# A nanobody against a thioredoxin-like fold protein: the surface around F86

## The site and the starting design

The most distinctive residue of the site was F86, a phenylalanine in a loop of the target, with R84 and G85 just before it and I89 shortly after. The target was a thioredoxin-like fold domain-containing protein from Bacillales. The binder was a nanobody, numbered here sequentially along its chain. Every structure and every binding outcome below was calculated; none was measured.

Target sequence: MNKNDLIEIFPSVVTNQTDCCDSDNNSEEGCCEESNQFFEESLELKEQLKEHFDKLVNVHLYNYELSMDRVLAQKKLSQLIQERGFGNISEDSVLRYVTPAVVVNGTLVSFATKPQMESVLKVLNK

Starting nanobody: QVQLVESGGGLVQAGGSLRLACIASGRTSDIHAMAWFRQAPGKEREFVAAILWRRGYAYYGESVKGRFTISRDNAKNTVYLQMNRLKPEDTAVYFCAATDRSSLRLTSPGEYNFWGQGTQVTVSS

This is the structural model for those sequences.
Amino acid sequence: MNKNDLIEIFPSVVTNQTDCCDSDNNSEEGCCEESNQFFEESLELKEQLKEHFDKLVNVHLYNYELSMDRVLAQKKLSQLIQERGFGNISEDSVLRYVTPAVVVNGTLVSFATKPQMESVLKVLNK
Amino acid sequence: QVQLVESGGGLVQAGGSLRLACIASGRTSDIHAMAWFRQAPGKEREFVAAILWRRGYAYYGESVKGRFTISRDNAKNTVYLQMNRLKPEDTAVYFCAATDRSSLRLTSPGEYNFWGQGTQVTVSS
Repeated sequence: MNKNDLIEIFPSVVTNQTDCCDSDNNSEEGCCEESNQFFEESLELKEQLKEHFDKLVNVHLYNYELSMDRVLAQKKLSQLIQERGFGNISEDSVLRYVTPAVVVNGTLVSFATKPQMESVLKVLNK
Repeated sequence: QVQLVESGGGLVQAGGSLRLACIASGRTSDIHAMAWFRQAPGKEREFVAAILWRRGYAYYGESVKGRFTISRDNAKNTVYLQMNRLKPEDTAVYFCAATDRSSLRLTSPGEYNFWGQGTQVTVSS
């Protein structure tokens, strides 16, 4: 019986400073650079996982334009982060403060920091 | 690999204010969170406040919420604790702590792997 590991990647969401980024899509202001950098870090992890494991793991990169993905991300991360002492982060704020995040087989591996392959491998005993 | 040095402690009258600083040096690019803990004589170490380094989320212990503010200056690798409306029960040695763990329990001292030497804060009546 084959068991495939599930790696869930929660990319960065735009912060309150995104007012400078939401006026149009062509903004060159510095606040937009930070949000893009955080999102790109999640894409890098997905690519590294595909290169390292190919088809041996299931990788889900959340897409917040899909309402189901956004709701699931809010609920899953809110529950996991409360166990870490962040009891005052509401579901409405959790994506702002906790992303980017990585969950491996239901275990929160990293949050609010650069997602790294090393952190995933440690949980997978690799 | 990360060294923490606290400063700013001292004697202050009740109702007063004091600002602690903690400067991190060494391999500071990997810091995920920094925190303040305190310990009064004969008591267990108590969580005071923490801040997530990259996202800036701050969390406070109930006994200090509304009176203390934690903040950070990433360019100087420094975290601050602004303590207002100080009470005699705030008297303690205050320790700066940091962690490079990518996932941690924020209020648990065992989750922090770097510690400063502590700075004494004494609040007199």

In the starting model, three binder loops met the target. In CDR2, L52 and Y57 lay against the target's F86, while R54 formed a salt bridge with the target's E41 and R55 reached S12, Y97 and T99. In CDR3, S102 and S103 ran along the target strand from L108 to F111, and R105 and L106 sat by E83, R84 and F86. H32 of CDR1 touched the target's F111 and T113. Each trial changed the running best, which was replaced only when a variant was predicted to bind better.

## Around F86

Trial 1 made the mutation L106R in CDR3. In the L106R variant, the bond with the target was predicted to be far weaker than in the running best, so L106 was kept. The binder's L106 had rested on the target's F86 and shared a backbone-to-backbone hydrogen bond with R84. The model could not place R106 with confidence, so its new contacts are unknown. A likely reason is that the mutation put a positive charge beside the target's own R84.

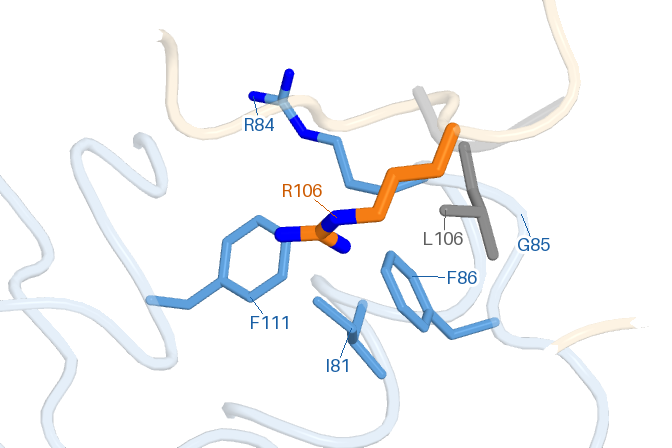
L106R, laid onto the earlier design's pose, with the target's I81, R84, G85, F86 and F111; the old side chain is gray, the new one orange and the target's residues blue. The close-ups each come from a single predicted structure, whose polar contacts are dashed; only those that persist from model to model count as bonds in the text.

Trial 2 made the mutation Y57H in CDR2. The model said that Y57H greatly weakened the interface with the target, and Y57 stayed. The binder's Y57 had lain against F86, I89 and Y97 of the target, a largely hydrophobic and aromatic surface. H57 had no reliable placement. Histidine's smaller, more polar ring was probably a poorer match for those neighbours.

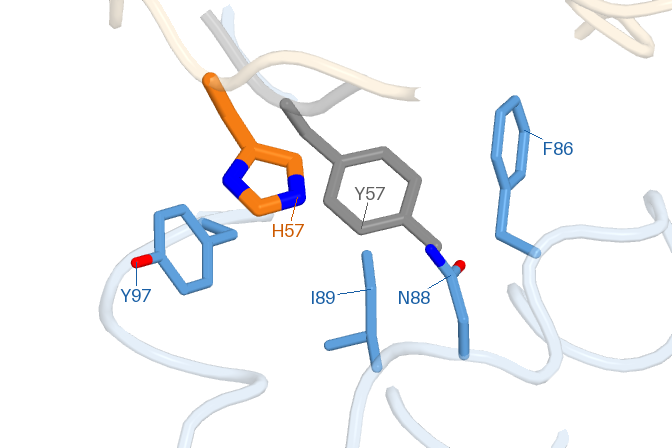
Y57H with the target's F86, N88, I89 and Y97.

Trial 3 combined L52I and Y59R in CDR2 with S103L in CDR3. Put simply, the three together were predicted to make the binder stick to the target much less tightly, and all were dropped. Before the change, the binder's L52 touched the target's F86 and F111, and Y59 touched N88. S103 hydrogen-bonded to R84 and to the backbone of L108, and also lay against V109 and F111. None of the three new residues could be positioned dependably. Leucine cannot make the side-chain hydrogen bonds that S103 made, which may have contributed, but the trial does not separate the three mutations.

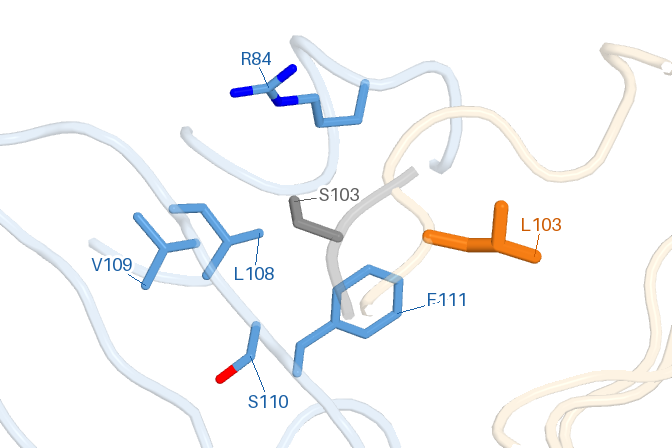
S103L with the target's R84, L108, V109, S110 and F111.

## Along the strand from L108 to F111

Trial 4 made the mutation S102D in CDR3. In summary, the predicted direction for binding was steeply downward, and the running best was unchanged. The side chain of the binder's S102 had hydrogen-bonded to the backbone of V109, its backbone had paired with that of F111, and it had also touched S110. The pose of D102 was too uncertain to interpret. The likely difficulty was a larger, negatively charged side chain where a small neutral one had fitted.

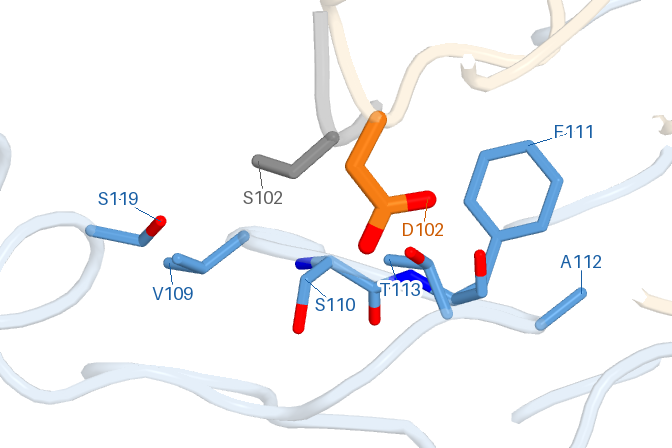
S102D, laid onto the earlier design's pose, with the target's V109, S110, F111, A112, T113 and S119.

Trial 5 made the mutation L104R, also in CDR3. For the L104R variant, binding to the target probably deteriorated, and by a wide margin, so L104 remained. The binder's L104 had made only slight contact with R84, F86 and F111 of the target. R104 could not be located with confidence. Even at this lightly used position, a positive charge near the target's R84 was plausibly unfavourable.

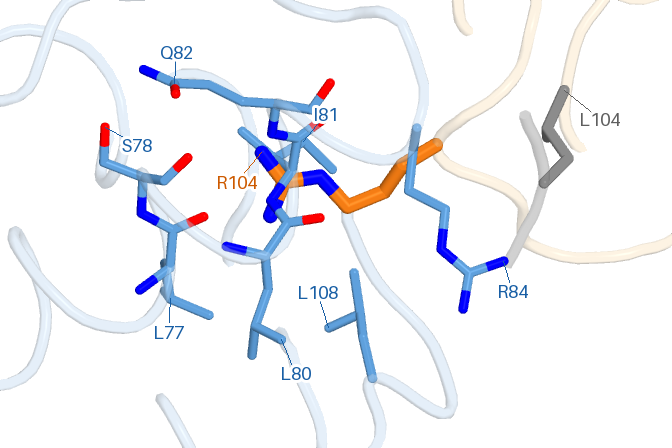
L104R, laid onto the earlier design's pose, with the target's L77, S78, L80, I81, Q82, R84 and L108.

## From T113 to the E83–F86 segment

Trial 6 combined H32N in CDR1 with R105Y and L106I in CDR3. In this triple variant, the bond with the target was predicted to be stronger than in the running best, and all three mutations were carried forward. The binder's H32 had touched F111 and T113; N32 gave up F111 but gained a hydrogen bond to T113. R105 had hydrogen-bonded to the backbone of E83 and lain against R84, whereas Y105 spread over E83, R84 and G85. I106 kept the backbone pairing with R84 and the contact with F86, and added G85. Nearby, the unchanged Y59 left N88, hydrogen-bonded to the backbone of G85 and settled against F86. Removing the positive charge of R105 from beside R84 may have helped, but the gain belongs to the set, not to any one member.

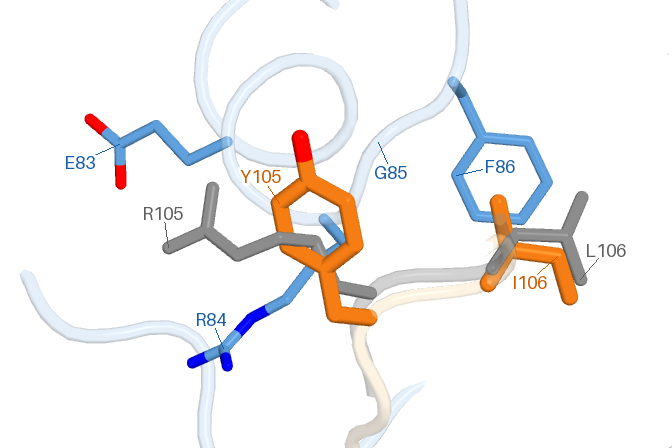
L106I and R105Y with the target's E83, R84, G85 and F86.

## S102, Y57 and the CDR2 arginines

Trial 7 made the mutation S102Y. The model said that S102Y severely weakened the interface with the target, and S102 was retained. In the new running best, the binder's S102 still held V109, S110 and F111, and now hydrogen-bonded to the target's S119 as well. Y102 received no trustworthy placement. Tyrosine is polar but far bulkier than serine, so lack of room is a reasonable inference.

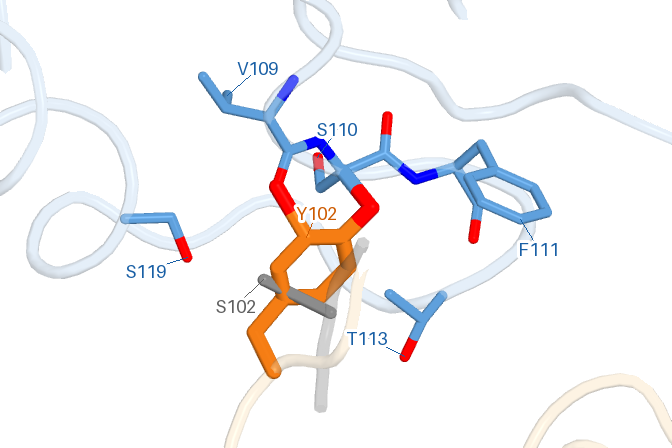
S102Y with the target's V109, S110, F111, T113 and S119.

Trial 8 made the mutation S102G. Put simply, S102G was predicted to make this binder stick to the target much less tightly, and it was not kept. Glycine has no side chain to hydrogen-bond with S119 or with the backbone of V109, which probably explains much of the loss. The backbone pairing with F111 did not depend on the serine side chain, yet the model still found no dependable pose for G102.

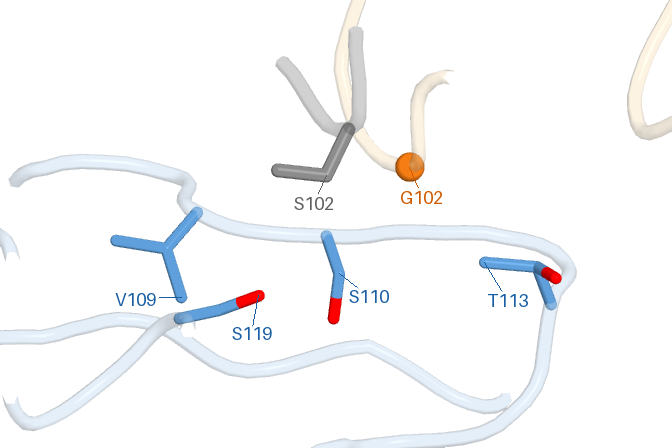
S102G with the target's V109, S110, T113 and S119.

Trial 9 made the mutation Y57W. In summary, binding to the target was predicted to move sharply downward, and Y57 stayed in place. As before, the binder's Y57 touched F86, I89 and Y97. W57 is also aromatic, but its placement was not reliable. Its larger ring system may not have suited the space, although the contacts do not settle the point.

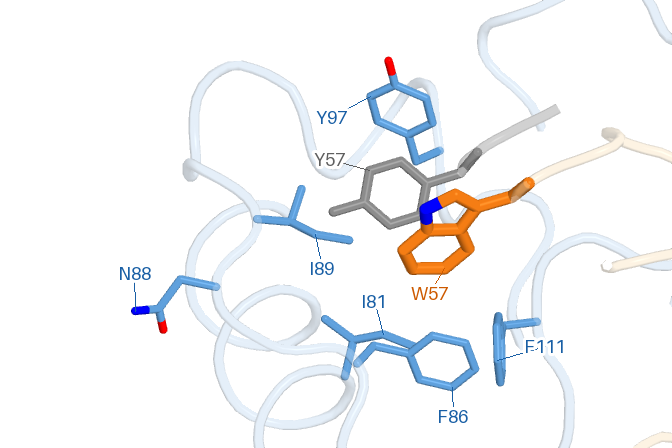
Y57W with the target's I81, F86, N88, I89, Y97 and F111.

Trial 10 combined R54P and R55Q in CDR2 with S102G in CDR3. For this variant, binding to the target probably deteriorated, again by a large amount, and none of the mutations was kept. The binder's R54 had made a salt bridge with E41 and touched F38. R55 had hydrogen-bonded to S12 and to the backbone of R96 and T99, and had touched Y97 and A112. All three replacements lacked a confident position. Proline cannot form the salt bridge, but S102G had already failed alone, so the trial says little about either arginine.

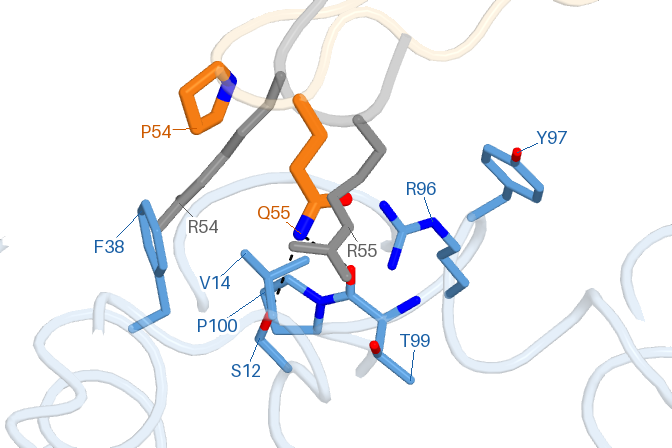
R55Q and R54P with the target's S12, V14, F38, R96, Y97, T99 and P100.

Trial 11 made the mutation S102L. In the S102L variant, the bond with the target was predicted to be far weaker than in the running best, which therefore stood. The binder's S102 had the same contacts as in trial 7, and L102 could not be placed securely. Leucine is larger than serine and cannot hydrogen-bond through its side chain, a probable cause of the loss.

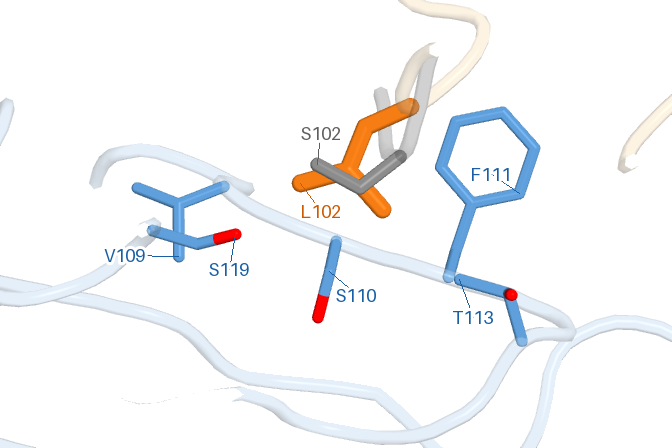
S102L, laid onto the earlier design's pose, with the target's V109, S110, F111, T113 and S119.

## CDR2 between S12 and T99

Trial 12 made the mutation R55K. The model said that R55K strengthened the interface with the target, and K55 entered the running best. Like R55 before it, the binder's K55 hydrogen-bonded to S12 and to the backbone of R96 and T99, and lay against Y97. Only the contact with A112 disappeared. Lysine preserved the positive charge, which fits the retained contacts, but they do not explain why the variant improved.

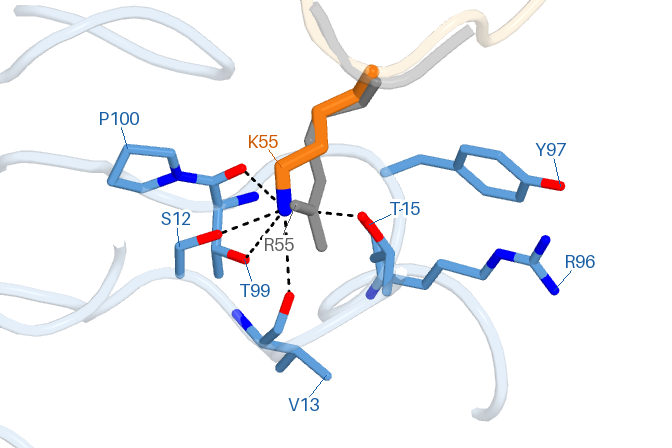
R55K with the target's S12, V13, T15, R96, Y97, T99 and P100.

Trial 13 combined L52T and K55Y in CDR2 with Y105D in CDR3. Put simply, this combination was predicted to make the binder stick to the target much less tightly, and it was set aside. The binder's L52 had touched F86 and F111, K55 had made the contacts just described, and Y105 had covered E83, R84 and G85. None of the replacements had a clear position. Threonine and aspartate offer less packing surface than leucine and tyrosine, which may have mattered, but the effects cannot be divided among the mutations.

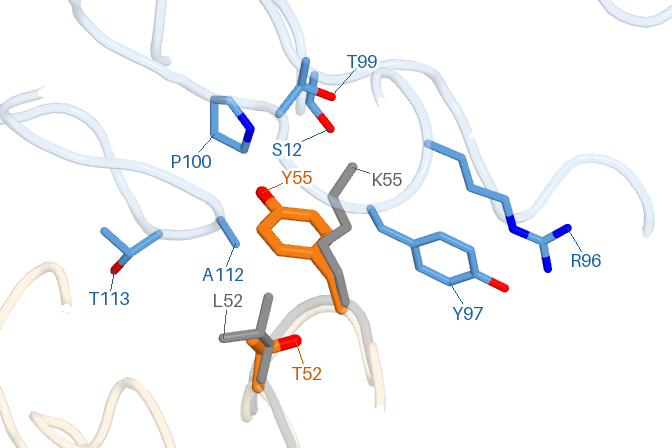
K55Y and L52T, laid onto the earlier design's pose, with the target's S12, R96, Y97, T99, P100, A112 and T113.

## F111 and the surface by Y97

Trial 14 made the mutation L104F in CDR3. In summary, the predicted direction for binding was upward, and F104 was carried forward. The binder's L104 had lain against the target's F111, and F104 did the same. The list of contacts therefore did not change, though an aromatic ring may complement the phenylalanine better than leucine did.

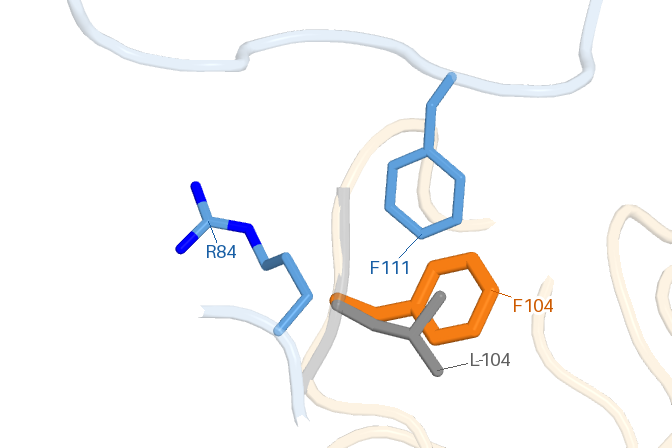
L104F with the target's R84 and F111.

Trial 15 made the mutation Y57V in CDR2. For the Y57V variant, binding to the target probably deteriorated, and greatly, so Y57 was kept. Here the new contacts could be read: the binder's V57 still touched Y97 but lost F86 and I89, and the neighbouring Y59 lost its contact with G87. Valine is smaller and has no ring, so it probably could not cover the same surface.

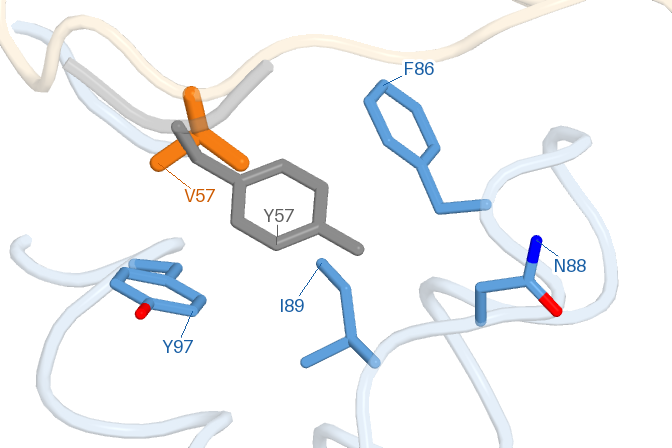
Y57V with the target's F86, N88, I89 and Y97.

## The resulting design

The overall best was the variant from trial 14, which carried H32N, R55K, L104F, R105Y and L106I. It was predicted to bind far better than the starting nanobody, and its interface was modelled with confidence.

Final nanobody: QVQLVESGGGLVQAGGSLRLACIASGRTSDINAMAWFRQAPGKEREFVAAILWRKGYAYYGESVKGRFTISRDNAKNTVYLQMNRLKPEDTAVYFCAATDRSSFYITSPGEYNFWGQGTQVTVSS

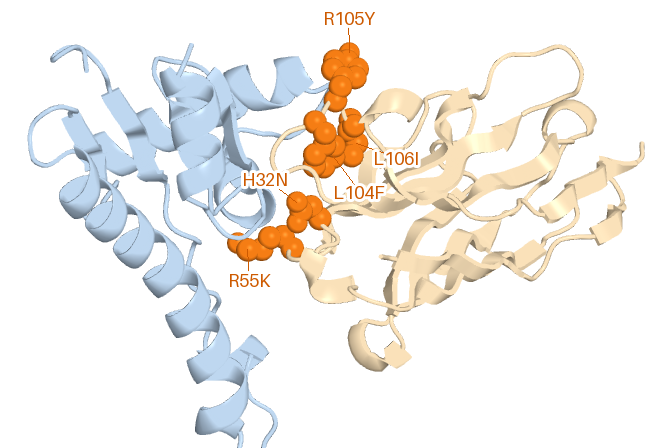
The whole final complex, with the target in pale blue, the binder in pale orange and the side chains that differ from the start as orange spheres.

## What this target wants from a binder

The predictions favored tyrosine at binder position 57, against the target's F86, I89 and Y97. Histidine, tryptophan and valine each failed there alone, so neither aromaticity nor bulk was enough by itself. They equally favored serine at 102, where a small side chain hydrogen-bonded to S119 and the backbone of V109. Charged, bulky, greasy and absent side chains all did badly there.

Near R84, the predictions advised against added positive charge: arginine failed at both 104 and 106. Phenylalanine suited 104, beside the target's F111. Isoleucine at 106 and tyrosine at 105 were accepted alongside N32, but their separate contributions remain unknown. At 55, lysine was preferred to arginine; glutamine and tyrosine appeared only in failed combinations.

Other positions call for more caution. R54 faced E41 with a matching charge, S103 hydrogen-bonded to R84 and the backbone of L108, and L52 and Y59 touched F86. Keeping them is sensible, but their replacements were tried only in groups, so how much each one matters is still open.